Client: My target is the bacterial cell shape determination protein CcmA: MFRKKNELSNEIETIVGPSVALKGNLHSDGNIIVKGVVSGEIKTQGDILVDEGAEIKASVSATNIKIAGTVNGDLVSDGEIEITETGKVIGNINSSALIIRVGAVFIGKSVMELNEDNVNKAKEDQEEKEEQEEEGNIEPEPEIEE

My starting minibinder is: GKWYNLKDLLKKFKDPSELAKLSDEELAQFLRDNNLPVPPPSQMDVLKDYFEQPGFDYLIGLERNKDGEDFFTLRKLRDGEVVGVLKIALPPQ

Predicted structure:
């Protein structure tokens, strides 16, 4: 993700502060940090960080998701979900990569998706070229495929 | 890191779903017997959930990232292509 290329914003567009309790739908196109309480739905085309201390009872959908707080709900990621040492997830995870750190808690099922049998993952238009082109000879690190 | 195709390790087990039926200690012993890292006990259920899904093969290995952290890594295969990756961090030895 880089060259701003234009992207669009790689900046943080929304922060739910630690004293905030939001009930409802939080929809954005940019990156979101949650430090407070959210119930309902969180959806963005950007990345989401659930900070330590945050409590989410919601479905969460984003490109990449990093969980250091507590989530009770389902997570859908077009890329990677990482549950950090303080993260706790109760619910199902749908992503192409899942990273679980020492100390993390995950209770639920993980489904690898973006291309899982061409189910309707909806945004599969996807393929970028990150296919690592070149050097996957002894480096075992894939990532996205097709 | 060295990668193993799980099918080559199964010996008396018919397919990976039989590994999901093992107790946590039995699965840990299977991994140790095959010179594979053993994930923390709290993550054994995640590993079993992957194994019980029918129709997949797996590559298993130990990876170390640029910061020196070790991961038990499972690459989920369908028809020879990687369709998912699970990485479970291992405590420092």
């Amino acid at each position: 993700m880089f060259r701003k290329k234009n992207e669009l914003s790689n900046e943080i567009e929304t922060i739910v502060g630690p004293s905030v309790a939001l009930k409802g739908n939080l929809h954005s196109d940019g990156n979101i940090i949650v430090k407070g309480v959210v119930s309902g739905e969180i959806k963005t085309q950007g990345d989401i960080l659930v900070d330590e201390g945050a409590e989410i009872k919601a479905s969460v959908s984003a490109t990449n998701i990093k969980i250091a707080g507590t989530v009770n709900g389902d997570l859908v990621s077009d890329g990677e979900i990482e549950i950090t040492e303080t993260g706790k997830v109760i619910g199902n995870i749908n992503s192409s990569a899942l990273i679980i750190r020492v100390g993390a808690v995950f209770i639920g099922k993980s489904v690898m998706e973006l291309n899982e049998d061409n189910v309707n993952k909806a945004k599969e238009d996807q393929e970028e070229k990150e296919e690592q082109e070149e050097e996957g000879n002894i480096e075992p690190e894939p990532e996205i495929e097709e | 890191g060295k990668w193993y195709n799980l099918k080559d390790l199964l010996k008396k087990f018919k397919d990976p779903s039989e590994l999901a039926k093992l107790s946590d200690e039995e699965l840990a012993q299977f991994l140790r017997d095959n010179n594979l890292p053993v994930p923390p006990p709290s993550q054994m259920d995640v590993l079993k959930d992957y194994f019980e899904q029918p129709g997949f093969d797996y590559l298993i290995g130990l990876e170390r990232n640029k910061d020196g952290e070790d991961f038990f890594t499972l690459r989920k295969l369908r028809d020879g292509e990687v369709v998912g990756v699970l990485k479970i961090a291992l405590p420092p030895q």

Where do they meet?

Consultant: The binder's third strand pairs with the target's backbone, with Val85, Lys87 and Ala89 running alongside target Ser96, Leu98 and Ile100. From the binder's fourth helix, Gln43 and Val46 rest on target Ile100, Val46 also reaches Phe106, and Tyr50 hydrogen-bonds to Ser110. Binder Glu52 and Glu69 form salt bridges with target Lys109 and Arg101, respectively. All structures and outcomes here are computed, and none are measured.

Client: Binder Lys87 pairs with target Leu98 and Ile100 and lies against Ile99. Good or bad for binding: Lys87Arg?

Consultant: Neither, by prediction. Arginine keeps those contacts, and binder Arg78 reaches target Leu114. Backbone pairing probably gains little from exchanging one long, positive side chain for another.

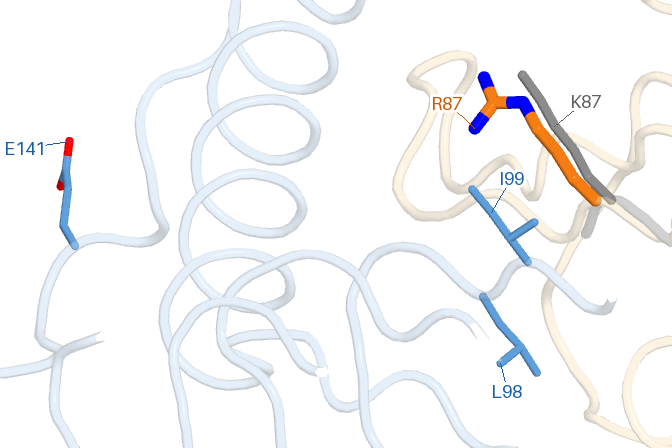
Lys87Arg near target Leu98 and Ile99, with the old side chain gray, the new one orange and target residues blue. Here and below, any dashes link polar atoms that lie close in one sampled model; the description keeps to bonds found in a majority of the models.

Client: Binder Val82 has no stable target contact, and Ile88 only grazes target Ile100. Should I expect Val82Ile + Ile88Met to boost binding?

Consultant: No, expect a decline. The binder shifts, but both positions remain about as detached as before, so the contacts don't explain it.

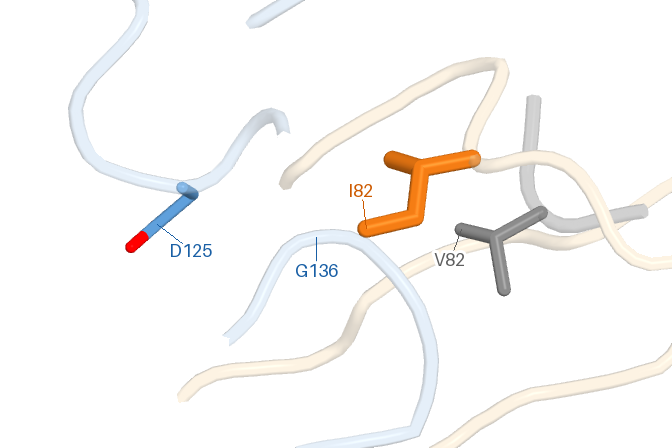
Val82Ile, with target Asp125 and Gly136.

Client: Binder Tyr50 meets target Ser110 and Met112, while Val85 pairs with Ser96 and Leu98. Does Tyr50Glu + Val85Phe make a better or worse binder?

Consultant: Neither; predicted binding stays comparable. Glu50 gives up target Ser110 but lies against Val111 and Met112, hydrogen-bonding to the latter's backbone. Phe85 keeps the pairing and adds target Ala97. Gains and losses may cancel.

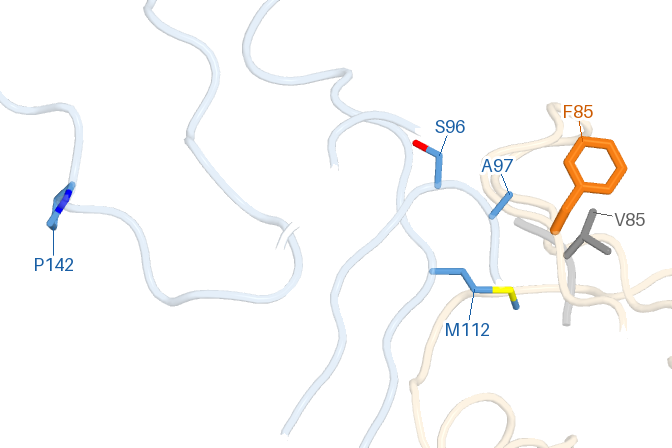
Val85Phe, with target Ser96, Ala97 and Met112.

Client: Binder Pro54 makes no lasting target contact, and Lys76 rests on target Met112. Is Pro54Ala + Lys76Arg good or bad?

Consultant: Very bad, in the prediction. No reliable bound arrangement emerges. Losing proline could loosen the loop, or arginine's broader tip could fit poorly, but I can't separate the two.

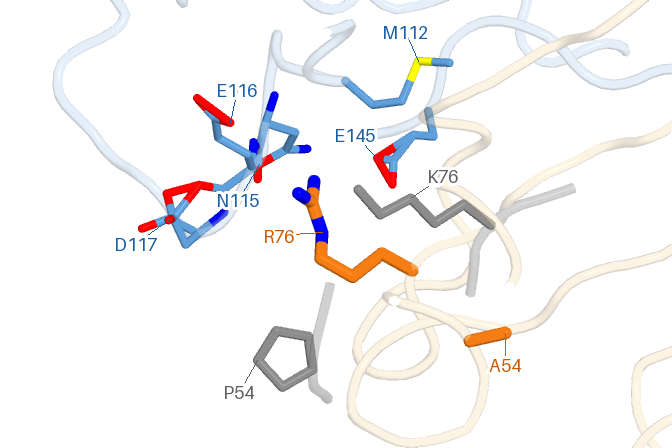
Pro54Ala + Lys76Arg laid onto the earlier pose, with target Met112, Asn115 and Glu116.

Client: Binder Phe71 lies against target Arg101, and Leu86 against Leu98. Should I expect a boost from Phe71Tyr + Leu86Tyr?

Consultant: No, expect a steep decline. Tyr86 reaches target Leu98 and Ile100, but Tyr71 only brushes Ile100 and Arg101, and binder Val46 loses Ile100. The added bulk and hydroxyl groups may unsettle a nonpolar patch, though either mutation could be responsible.

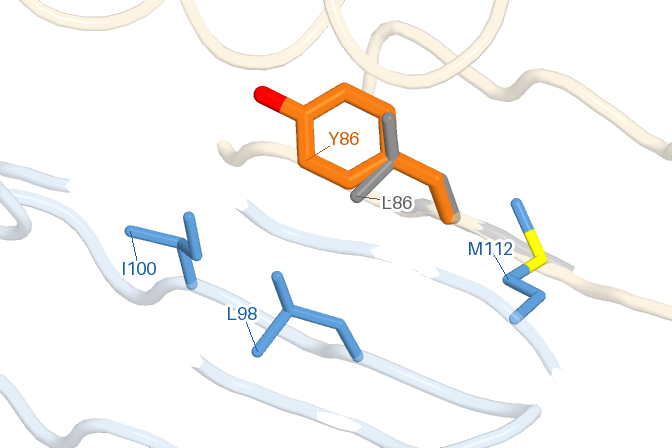
Leu86Tyr, with the old binder laid onto the new pose, near target Leu98, Ile100 and Met112.

Client: Binder Arg75 has no regular partner on the target, and Leu90 just skims target Val102. Better or worse with Arg75Ser + Leu90Met?

Consultant: A much worse binder is predicted. Ser75 stays detached and Met90 still only skims Val102. The pose moves, but these contacts offer no explanation.

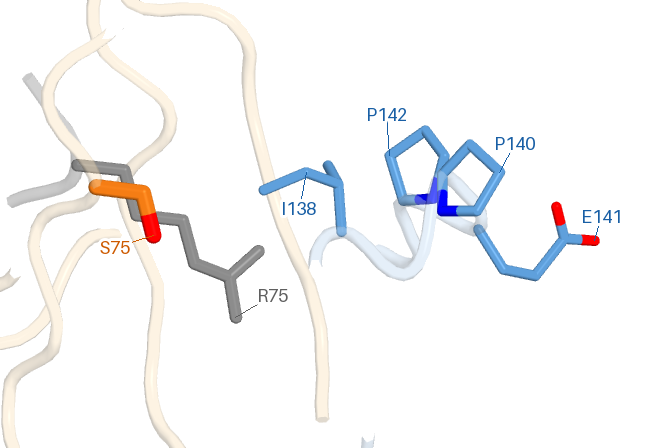
Arg75Ser, with target Ile138, Pro140 and Glu141.

Client: Binder Val85 bonds through its backbone to target Ser96 and Leu98. Good or bad: Val85Ile?

Consultant: Neither, as modelled. Isoleucine preserves the pairing and adds target Ala97, as phenylalanine does. The backbone seems to matter more here than extra side-chain contact.

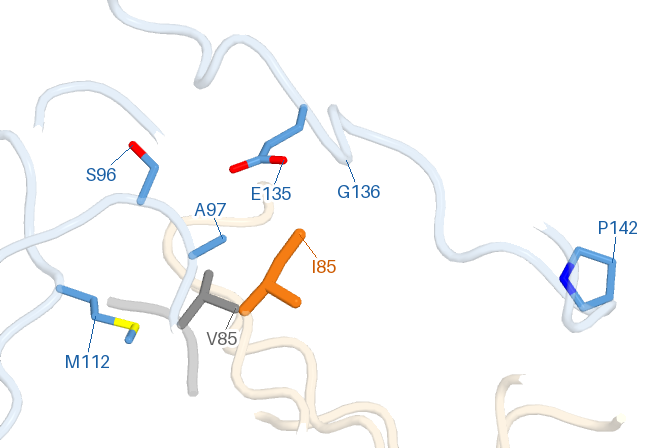
Val85Ile, with target Ser96, Ala97 and Met112.

Client: Should I expect a boost from Val82Ile alone, given that binder Val82 holds nothing on the target?

Consultant: No, expect no change. Ile82 merely grazes target Gln132. That points to Ile88Met as the likelier problem in the earlier pair, perhaps because a branched side chain supports the binder's strand better.

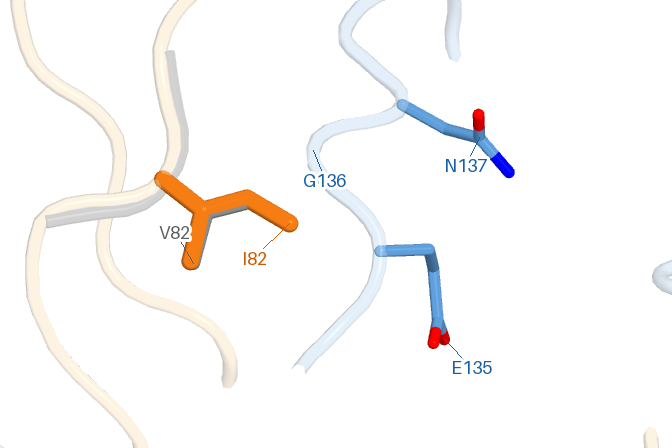
Val82Ile, with the old binder laid onto the new pose, near target Glu135, Gly136 and Asn137.

Client: Back to binder Phe71, which rests on target Arg101. Does Phe71Gln make a better or worse binder?

Consultant: Far worse, by prediction, with no dependable docked pose. The ring may support the binder's own packing as well as meeting arginine, something a flexible, polar glutamine would do poorly. The mutant carrying tyrosine here also falls, though it has a second mutation.

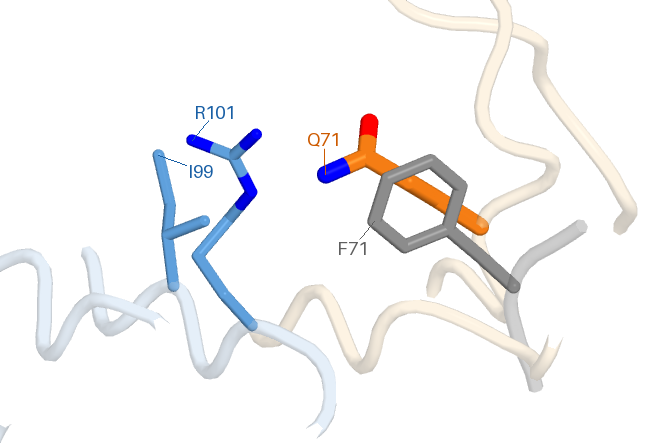
Phe71Gln, with target Ile99 and Arg101.

Client: Binder Val83 makes only glancing contact with target Met112. Is Val83Ala good or bad?

Consultant: Neither, in the computed result. Alanine's contact with Met112 is similarly faint, so trimming the side chain probably sacrifices little in this design.

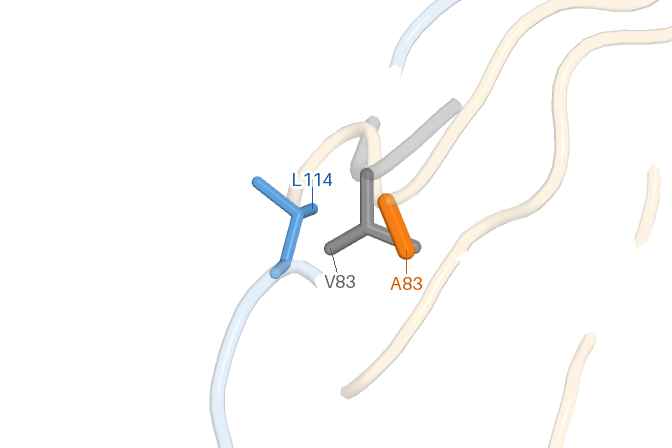
Val83Ala, with the old binder laid onto the new pose, near target Leu114.

Client: Binder Arg75 has no steady hold on the target. Should I expect Arg75Glu to boost binding?

Consultant: No, expect about the same. Glu75 is also unengaged. Tolerance of a charge reversal casts suspicion on Leu90Met in the earlier pair, although serine at 75 isn't cleared.

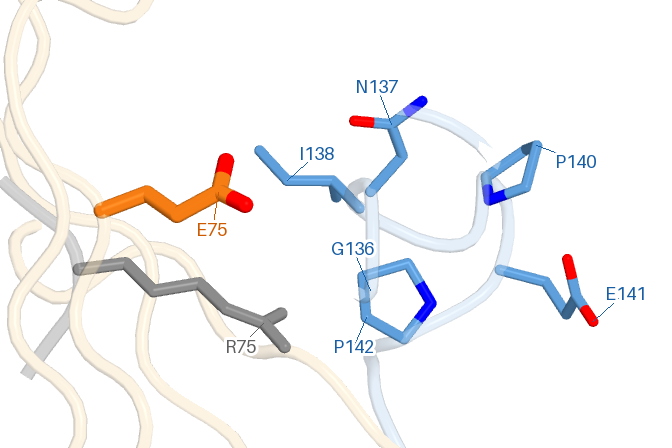
Arg75Glu, with target Ile138, Pro140 and Glu141.

Client: Binder Glu81 has no stable target contact, while Lys87 pairs with target Leu98 and Ile100 and touches Ile99. Better or worse with Glu81Asp + Lys87Tyr?

Consultant: A better binder is predicted, and it becomes the best design so far, carrying both mutations forward. Asp81 stays detached, and Tyr87 keeps lysine's partners. A flat ring may cover nonpolar target Ile99 more effectively, but this mutant alone can't assign the credit.

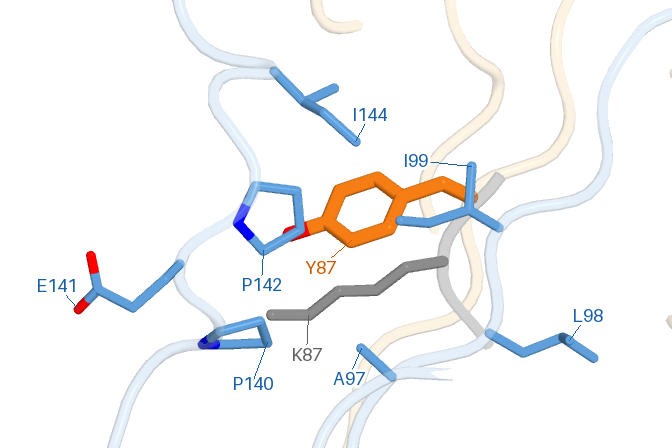
Lys87Tyr, with target Ala97, Leu98 and Ile99.

Client: Binder Asn65, in the first strand, makes no consistent target contact. Good or bad: Asn65Ile?

Consultant: Very bad for predicted binding, compared with the best design so far. Ile65 doesn't engage the target either, so the contacts leave this unexplained. Asparagine might help shape the binder itself.

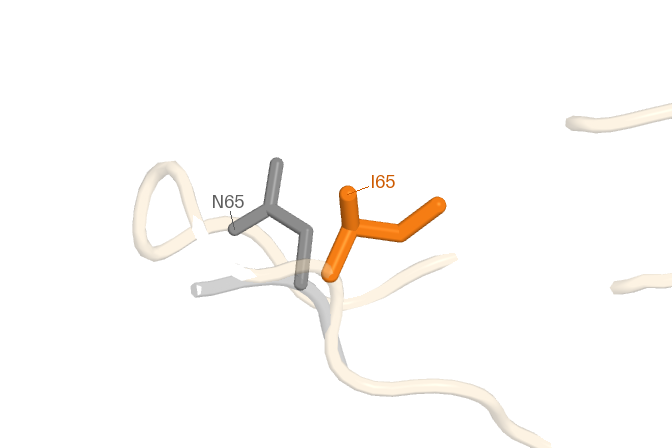
Asn65Ile, with the old binder laid onto the new pose and no target residue close enough to draw.

Client: Binder Gly84 only brushes target Ser96 and Met112. Should I expect Gly84Asn to boost binding?

Consultant: Yes, a large boost is predicted, and Asn84 joins Asp81 and Tyr87 in the best design so far. It hydrogen-bonds to the backbone of target Ser95, plausibly securing the end of the paired strand. As the binder resettles, its Phe56 and Val83 meet target Met112 and its Leu86 reaches Ile100. Binder Tyr50 leaves Met112 and Phe71 leaves Arg101, so that ring contact appears dispensable in this pose.

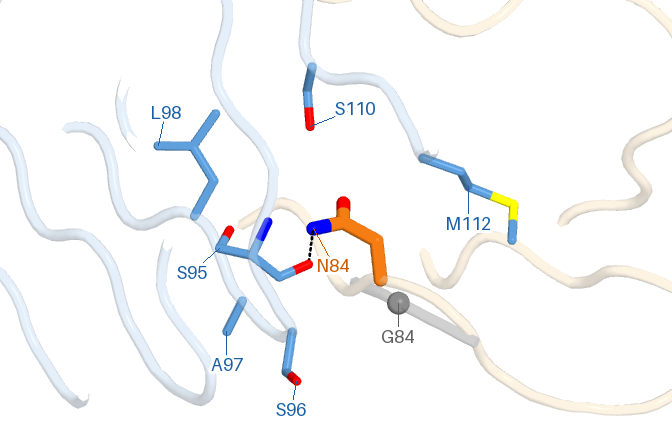
Gly84Asn, with target Ser95, Ser96 and Met112.

Client: Binder Gln53 now hydrogen-bonds to the backbone of target Ser110, and Phe56 rests on Met112. Does Gln53Ser + Phe56Trp make it better or worse?

Consultant: Much worse, as modelled. Both positions lose their hold, although binder Asn84 gains a bond to target Ser96's backbone. Serine may be too short and tryptophan too bulky, but their separate effects are unknown.

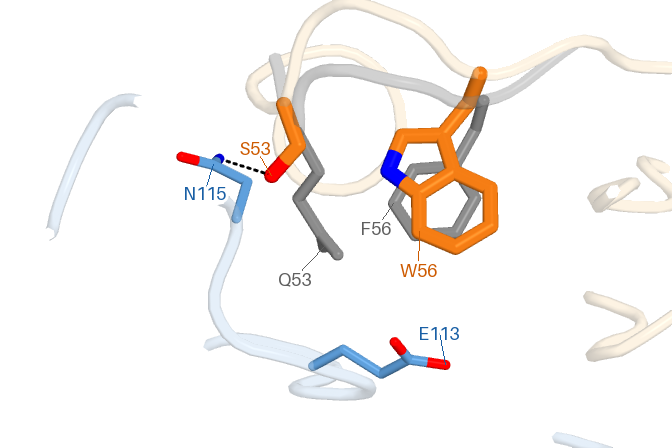
Gln53Ser + Phe56Trp, with the old binder laid onto the new pose, near target Glu113 and Asn115.

Client: Binder Tyr87 lies against target Ile99 while pairing with Leu98 and Ile100. Is reverting it, Tyr87Lys, good or bad?

Consultant: Bad, by prediction. Lysine retains those partners, and binder Asn84 picks up target Ser96's backbone, yet the design falls. This isolates a benefit from tyrosine, probably because its ring suits Ile99 better than a flexible, charged chain does.

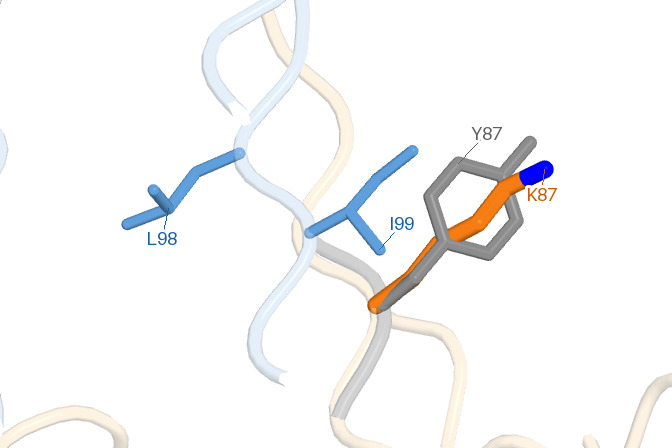
Tyr87Lys, with the old binder laid onto the new pose, near target Leu98 and Ile99.

Client: Binder Gln43 touches target Ile100 and bonds to Ala104's backbone, and Tyr87 covers Ile99. Should I expect a boost from Gln43Ile + Tyr87Trp?

Consultant: No, expect a sharp decline. Ile43 touches target Ile100 and Val102 but loses the hydrogen bond. Trp87 keeps its pairing and spreads onto target Met1, Phe2 and Ala97. Binder Val46 and Leu86 both leave Ile100, although Ile88 reaches it. The new nonpolar contacts apparently don't repay those losses, and neither mutation can be singled out.

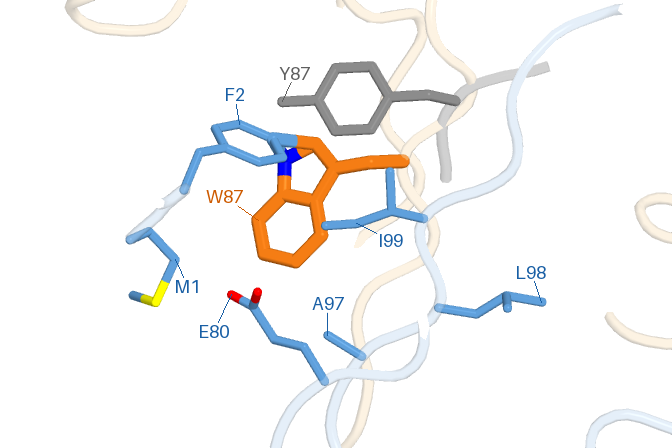
Tyr87Trp, with target Met1, Phe2, Ala97 and Ile99.

Client: Binder Asp49 sits against target Lys109, and Tyr87 against Ile99. Better or worse with Asp49Tyr + Tyr87Lys?

Consultant: A far worse binder is predicted. Lys87 keeps the same partners, and Tyr49 touches target Lys109 and Ser110, but binder Glu52 loses its salt bridge to Lys109. The drop exceeds that of Tyr87Lys alone, suggesting a further cost from replacing an acid with a bulky ring beside that lysine.

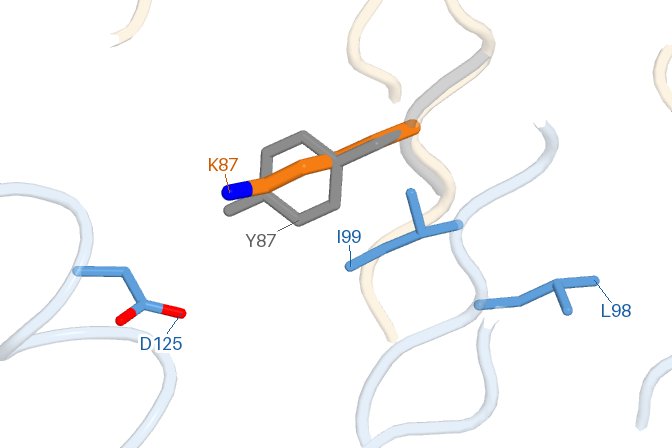
Tyr87Lys, with the old binder laid onto the new pose, near target Leu98 and Ile99.

Client: Which design comes out best overall?

Consultant: Glu81Asp + Gly84Asn + Lys87Tyr. It is predicted to bind far better than the start, with a confidently modelled interface, though Asp81 has no demonstrated role of its own.

Its sequence is: GKWYNLKDLLKKFKDPSELAKLSDEELAQFLRDNNLPVPPPSQMDVLKDYFEQPGFDYLIGLERNKDGEDFFTLRKLRDGDVVNVLYIALPPQ

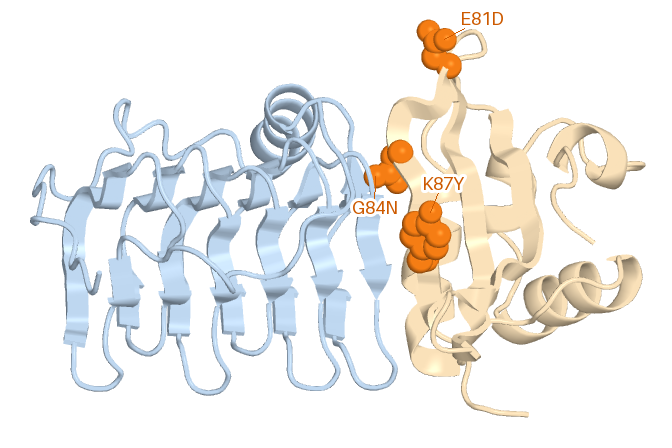
The final complex, with the target pale blue, the binder pale orange and side chains that differ from the start as orange spheres.

Client: So what does this target want from a binder?

Consultant: The predictions favor a strand that pairs with target Ser96, Leu98 and Ile100 through binder positions 85, 87 and 89. The clearest gains come from asparagine at 84, bonding to target Ser95's backbone, and tyrosine at 87, covering Ile99. Position 85 appears to accept several nonpolar side chains.

Around that strand, the favored design has compact nonpolar Val46 and Leu86 on target Ile100, with Phe56 and Val83 on Met112. Its polar Gln43 reaches target Ala104's backbone, and Gln53 and Lys76 reach Ser110's. Acidic side chains at 49 and 52 face target Lys109, and another at 69 faces Arg101. Most of these roles are inferred from contacts or paired mutations, so they are less certain.

The predictions argue against glutamine at binder 71, isoleucine at 65 and a return to lysine at 87. More tentatively, they discourage methionine at 88 or 90 and bulkier rings at 49, 56, 86 or 87. Extra contact alone is not reliably rewarded, and a residue that never holds the target can still matter.